The target is a jacalin-type lectin domain-containing protein from Oscillatoriophycideae.

Target sequence: MAIIKDSAGKQIQYVHGGLNPDGSQWCGEGFRAHKSWGGTYTIEFNRKFLKEPALMCTIYGDEEQTCQMSIAVVELFSFHFVCITSLPDIPCDCGFTFIAFGEI

Starting nanobody, numbered sequentially along the chain: QVQLQESGGGLVQAGGSLRLSCAASGFTSSINSNGWYRQAPGKEREFVAWIFANGFIQYADSVKGRFTISRDNAKNTVYLQMNSLKPEDTAVYYCARNDIMDNYPEKYWGQGTQVTVSS

Structure prediction before any mutation:
């Protein structure tokens, strides 16, 4: 996690991470994460944002079906987000990376 | 103080229906997620159904097509309509809620309500 100042002098936090299909993290700091159930992941920020951050997630894995996987954010709060990885029409475990960015 | 209160459990014959309710009190957030878990004797607590903060709904495979989760935000209440009940649905049903109460990432649980399905 990192803290920077924007052009208006506000403190901006960003948190980045990478998760394995089982919900364990392989990179990043400033968060805790787990797989809640099949294809559903909860990421909790160690330091909350002032309000809901901007969030980008992308599928990242080394399995044959990775290119058919998608990720959607289904819940976004100042202190956590929830996302679902899936094949078309069915939740399925997959690794992904994320970046969360916002004022603190 | 926050509280989740389940109601609507009971004894029902196989093929019957029950509607569970979970009333939330003391929560101040307008954005939350809610759902149901169940635990049969001697087994681990298992996921049943969930409504995410954006309104997306997910069900366990074992209940899809038979159970329907819904919520009434005006009453701060979440419902589980259980149709076509089977003996294997027998369990204590717990409602659960993710909320931004004090911006702490805790899941809140109710006390549970017993559902018993006889053959």

All structures and binding effects described here are computed predictions, not measurements.

As far as binding the target goes, A53P is predicted to be detrimental. In the parent sequence, A53 of CDR2 rests against target E75 and F77, whereas the mutant cannot be placed reliably on the target. Proline restricts the backbone and removes its amide hydrogen, which may distort the loop at this contact. Alanine is retained.

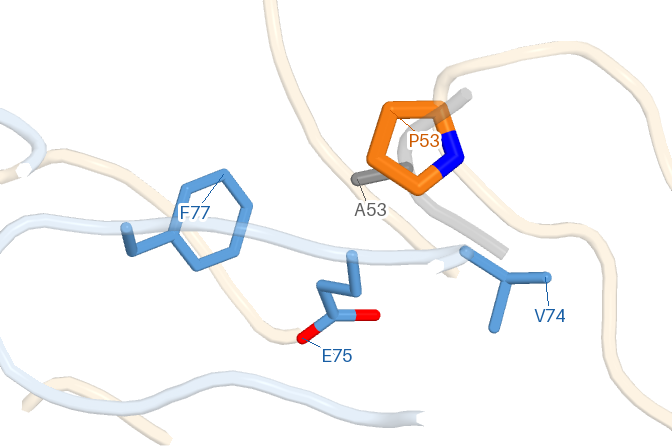
A53P near target V74, E75 and F77, with the old side chain in gray, the new one in orange and target residues in blue. Throughout, dashed lines are the polar contacts of just the one model drawn; the text goes by what most predictions agree on, which may be fewer bonds.

Predicted binding strength for the F52L mutant is far lower than for the parent sequence. F52 of CDR2 lies on a largely hydrophobic patch of the target's strands, formed by W37, T40, V74, V82 and I84. With leucine, no dependable binding mode emerges. Hydrophobicity alone seems insufficient here, perhaps because covering the patch takes a broad aromatic ring.

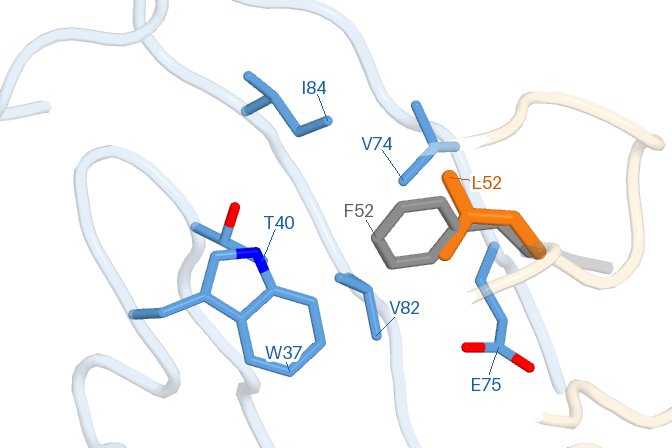
F52L overlaid on the parent pose, with target W37, T40, V74, V82 and I84.

Relative to the parent sequence, S33H+A53N is predicted to bind worse. S33 of CDR1 hydrogen-bonds to target E75, and binder A53 touches both that glutamate and target F77. Two larger side chains may crowd this spot, but the mutant's placement is uncertain and the effects of the changes cannot be separated.

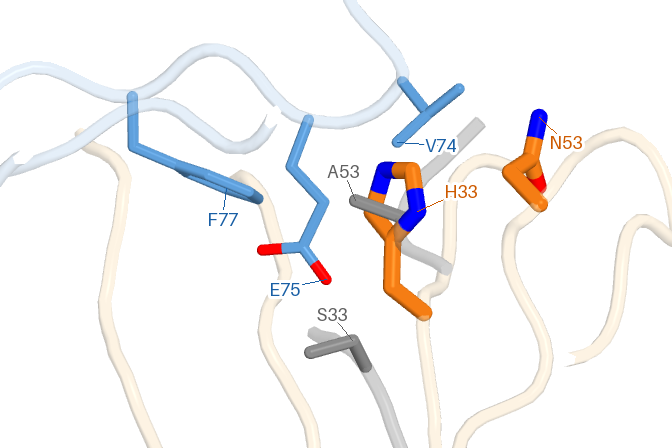
S33H+A53N with target V74, E75 and F77.

In this model, N103Y appears to leave the binder no better or worse at binding the target. N103 of CDR3 only grazes target K48, and the tyrosine finds no lasting partner. An aromatic ring presumably adds little without a surface to lie against, and the change is not kept.

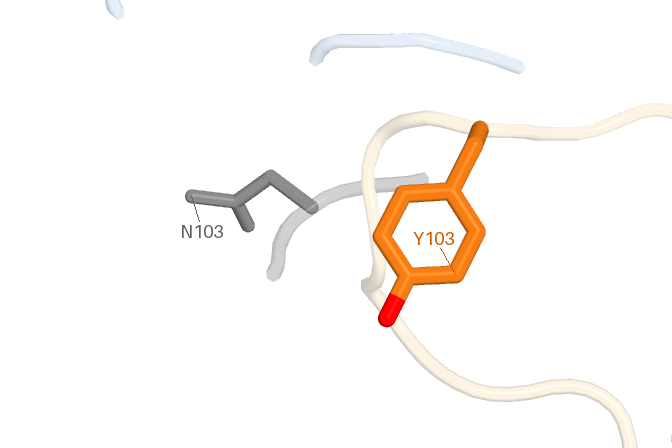
N103Y with the parent overlaid on the mutant pose and no target residue close enough to draw.

For target binding, Q58W+N103W is predicted to be harmful. Q58 of CDR2 hydrogen-bonds to target W37 and T40 and also leans on that tryptophan, while binder N103 merely brushes target K48. The mutant has no well-defined pose. Losing the glutamine's hydrogen bonds is a plausible cause, although neither change is examined alone.

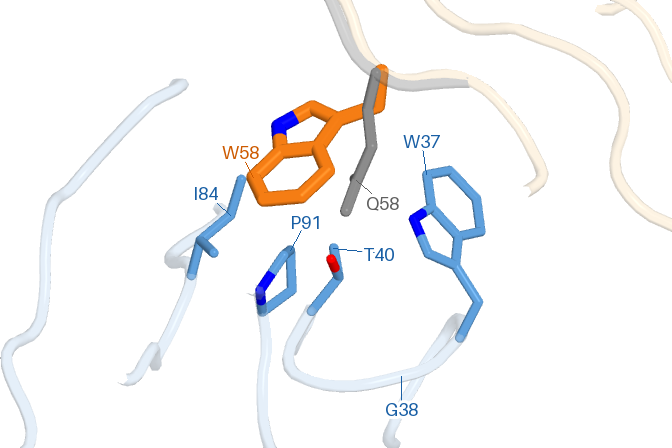
Q58W overlaid on the parent pose, with target W37, T40 and I84.

Modelled binding strength for F52M+F56L seems lower than for the parent sequence. The two CDR2 phenylalanines share target V74 and I84, and F52 also reaches target W37, T40 and V82. The new contacts cannot be assigned with confidence. Methionine and leucine remain nonpolar, so the loss may reflect the missing shape and area of one or both rings.

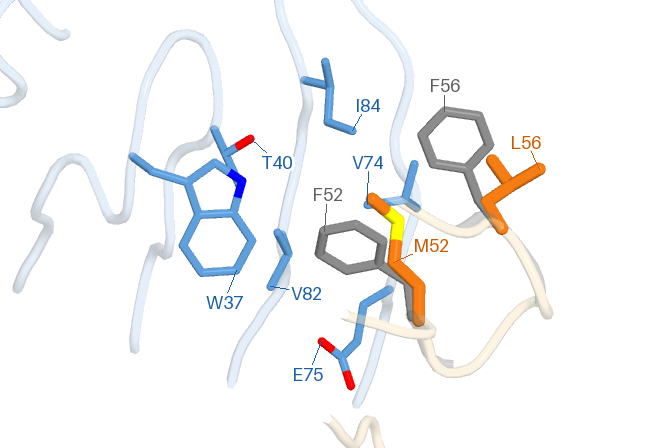
F52M+F56L overlaid on the parent pose, with target W37, V74, V82 and I84.

Compared with the parent sequence, A53R+P105K is expected to bind worse. Binder A53 sits against target E75 and F77, and P105 of CDR3 makes only glancing contact with target F79. Although the target has glutamates nearby, the two positive side chains yield no reliable complex. Arginine may be too long for the alanine's space, but the lysine could also contribute.

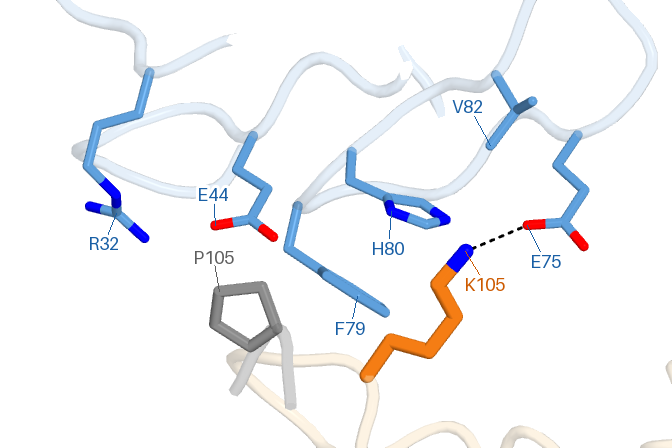
P105K with target R32, E44, F79 and H80.

In the prediction, Y104F leaves the binder about as good at binding the target as before. Neither residue at this CDR3 position holds a steady contact with the target, so the hydroxyl apparently has no interface role to lose. The starting nanobody remains the parent sequence.

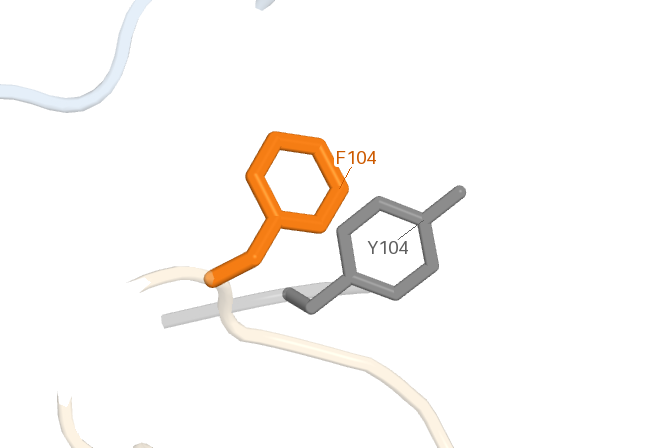
Y104F, with no target residue near enough to be shown.

As far as predicted binding goes, I31Y+Y104M is beneficial. I31 of CDR1 contacts only target F77, whereas Y31 lies against target E75, F77 and F79 and hydrogen-bonds to E75 and H80. Binder F52 gains contact with target E75 and the A53 backbone gains a hydrogen bond to it, while binder I100 loses target F77. Tyrosine plausibly suits this mixed surface by offering both a ring and a hydroxyl. Position 104 still has no steady contact, which points toward Y31 without isolating it. Both changes are carried forward.

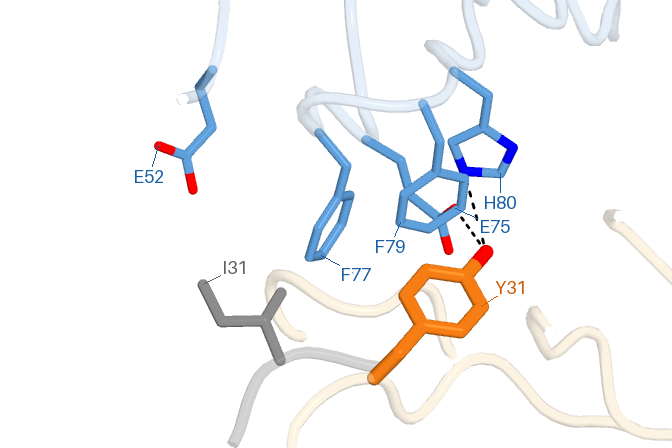
I31Y with target E75, F77, F79 and H80.

Computed binding strength for the W50Q mutant is lower than for the new parent sequence. W50 of CDR2 rests on target W37, but glutamine only skims W37 and E75. Binder F52 also loses target W37 and T40, and binder Y31 loses target F79. New contacts form, from Y31 to the backbone of target L76 and from binder N98 to target E75 and F77, yet they apparently do not repay the lost aromatic packing.

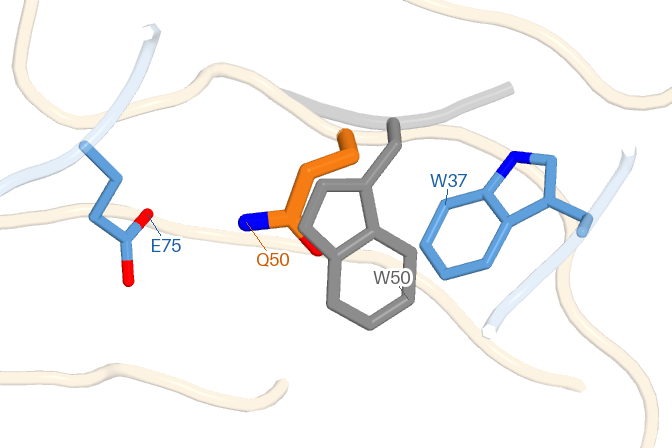
W50Q with target W37 and E75.

Relative to the parent sequence, F52L+Q58L is predicted to bind far worse. The changes remove both the ring that covers the target's hydrophobic patch and the amide that hydrogen-bonds to target W37 and T40, and no trustworthy pose remains. F52L alone is modelled as strongly unfavorable in the starting nanobody, so it may explain the result whatever Q58L does.

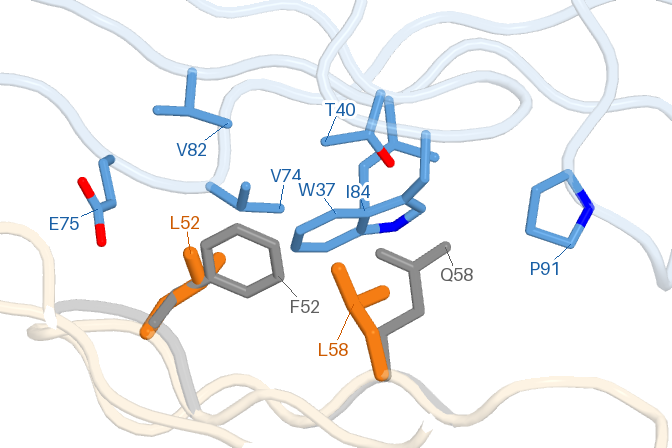
F52L+Q58L overlaid on the parent pose, with target W37, T40, V82 and I84.

In this model, N54S appears to make the binder much better at binding the target. N54 of CDR2 touches target V74 and hydrogen-bonds to its backbone. Serine keeps that bond, shifts its packing to target E75 and adds a hydrogen bond from its own backbone to E75. The shorter side chain may let the loop settle around the glutamate. However, binder S33 loses its bond to E75 and binder F52 loses target T40 and V74, so the contacts only partly explain so large a gain. N54S joins the parent sequence.

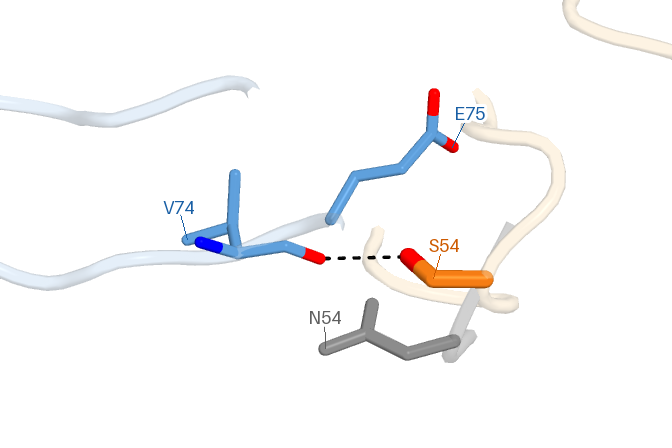
N54S with target V74 and E75.

In terms of binding, P105N is predicted to be neutral. In the current parent sequence, P105 of CDR3 lies against target E44, and asparagine replaces this packing with a hydrogen bond. The new bond may only offset the lost packing and the cost of taking polar groups out of water. Proline stays.

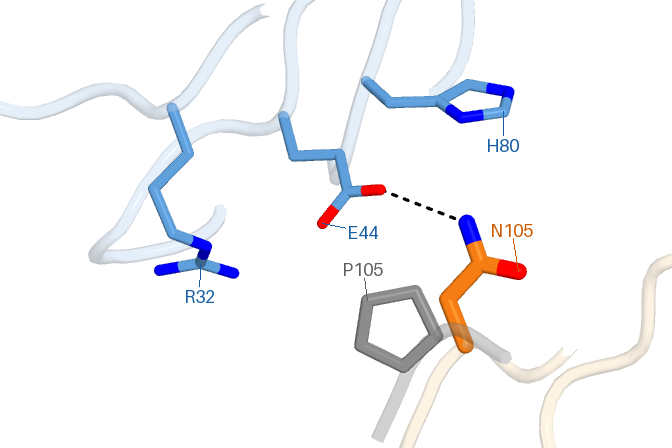
P105N with target R32, E44 and H80.

Predicted binding strength for S54W+F56V falls far below that of the parent sequence. Binder S54 hydrogen-bonds to target V74 and E75, and binder F56 covers target V74 and I84. The mutant finds no convincing position. Tryptophan may be too bulky for the serine's site and valine too short to replace the ring, though their separate effects are unknown.

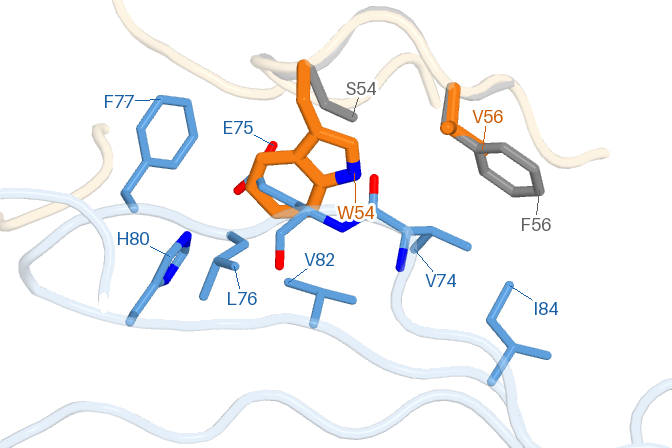
S54W+F56V overlaid on the parent pose, with target V74, E75 and I84.

Against the parent sequence, I100R is expected to bind better. I100 of CDR3 contacts target F79, and arginine preserves this contact while adding a salt bridge to target E44. Its long side chain can plausibly stand in for isoleucine beside the ring and still carry a positive charge to the carboxylate. The change is kept.

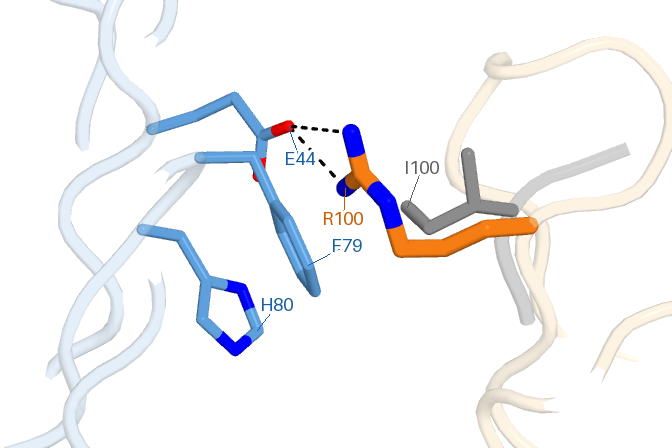
I100R with target E44, F79 and H80.

As modelled, F52E leaves the binder much worse at binding the target. F52 now contacts target W37, E75 and V82, and the mutant cannot be positioned with any certainty. Glutamate would remove the ring and bury a negative charge among nonpolar groups, next to the like charge of target E75. Together with the leucine and methionine mutants, this suggests a need for an aromatic residue.

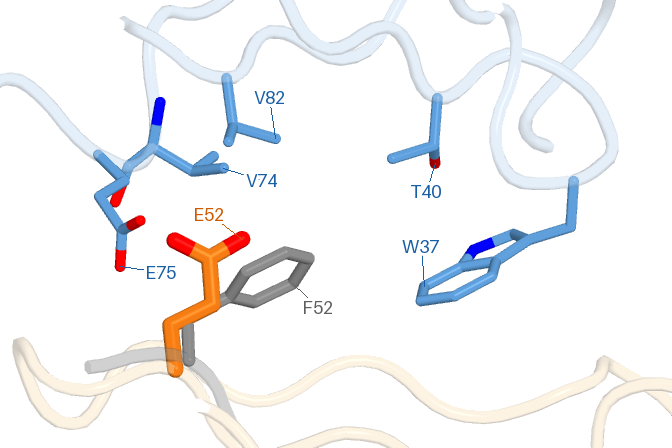
F52E overlaid on the parent pose, with target W37, E75 and V82.

As far as binding goes, P105N in the parent sequence carrying R100 is predicted to be neutral. Like proline, asparagine lies against target E44, and it adds a backbone hydrogen bond to that residue and a hydrogen bond to target H80. The longer set of contacts does not account for the level outcome, and the change is not adopted.

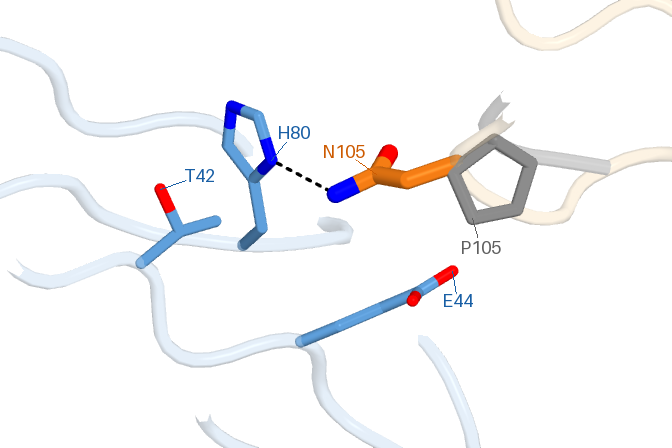
P105N with target T42, E44 and H80.

Computed binding strength for F52W+P105N seems higher than for the parent sequence. W52 keeps the phenylalanine's partners, target W37, E75 and V82. N105 retains the proline's contact with target E44 and again hydrogen-bonds to E44 and H80, and binder Y31 gains packing against target E75. Since P105N alone is predicted to be neutral in the same parent, the gain probably comes from F52W, possibly in cooperation with N105. The larger indole may cover the same patch more fully. Both changes are carried forward.

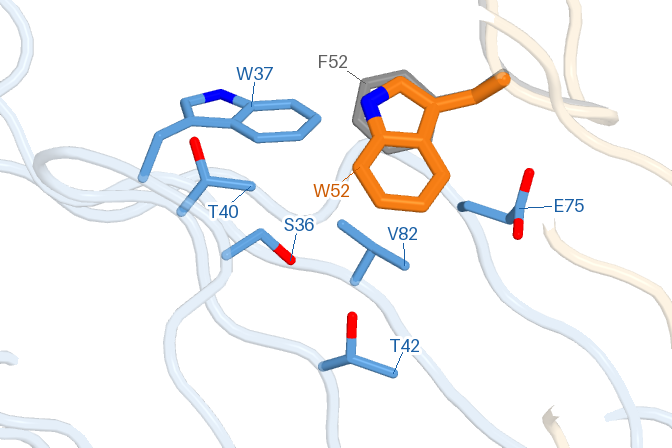
F52W with target W37, T40, E75 and V82.

Relative to the parent sequence, Y31S+R100I is predicted to bind far worse. Binder Y31 hydrogen-bonds to target E75 and nestles among E75, F77, F79 and H80, while binder R100 pairs with target E44 and touches F79. No reliable pose is found for the mutant. Reversing the favorable I100R change removes the charge needed for the salt bridge, and serine is probably too small to replace tyrosine, so both may contribute.

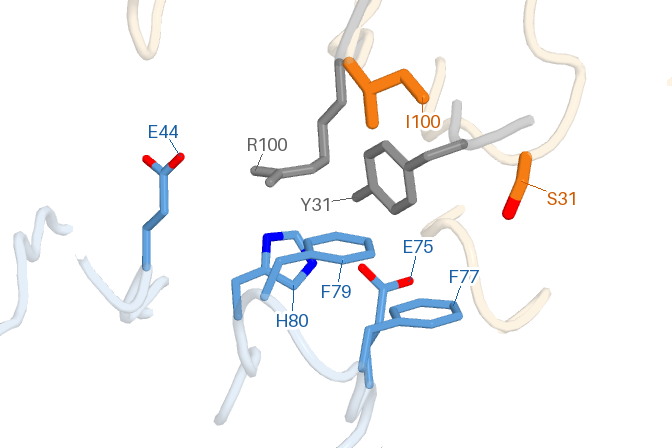
Y31S+R100I overlaid on the parent pose, with target E44, E75, F77, F79 and H80.

The best design overall carries I31Y+F52W+N54S+I100R+Y104M+P105N. It is predicted to bind far better than the starting nanobody, and its interface is modelled with confidence.

Final sequence: QVQLQESGGGLVQAGGSLRLSCAASGFTSSYNSNGWYRQAPGKEREFVAWIWASGFIQYADSVKGRFTISRDNAKNTVYLQMNSLKPEDTAVYYCARNDRMDNMNEKYWGQGTQVTVSS

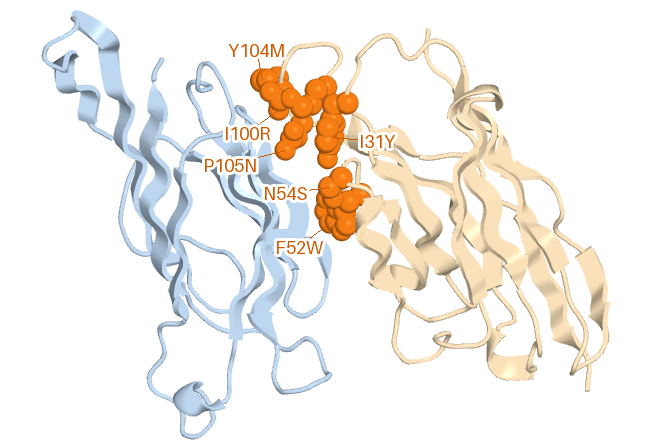
The final complex, with the target in pale blue, the binder in pale orange and side chains that differ from the start as orange spheres.

The predictions favor a binder that covers the target's nonpolar strand surface with aromatic side chains. Binder W50 and W52, together with framework Y37 and F47, gather around target W37. W52 also reaches target V82, and binder F56 covers target V74 and I84. At binder position 31, the favored designs carry a tyrosine that meets target F77, F79 and H80 and hydrogen-bonds to E75.

Around these rings, the predictions favor well-placed polar contacts. Small residues at binder positions 53 and 54, alanine and serine, offer their backbones to target E75, and the serine also bonds to the backbone of target V74. Binder Q58 hydrogen-bonds to target W37 and T40, and arginine at binder position 100 pairs with target E44.

The predictions argue against a nonaromatic residue at binder position 52, glutamine at 50 and proline at 53. Larger side chains at 53 or 54 and replacements of F56 or Q58 also look unfavorable, though that evidence comes from paired changes. The single changes at binder positions 103, 104 and 105 make little predicted difference, even where they add hydrogen bonds.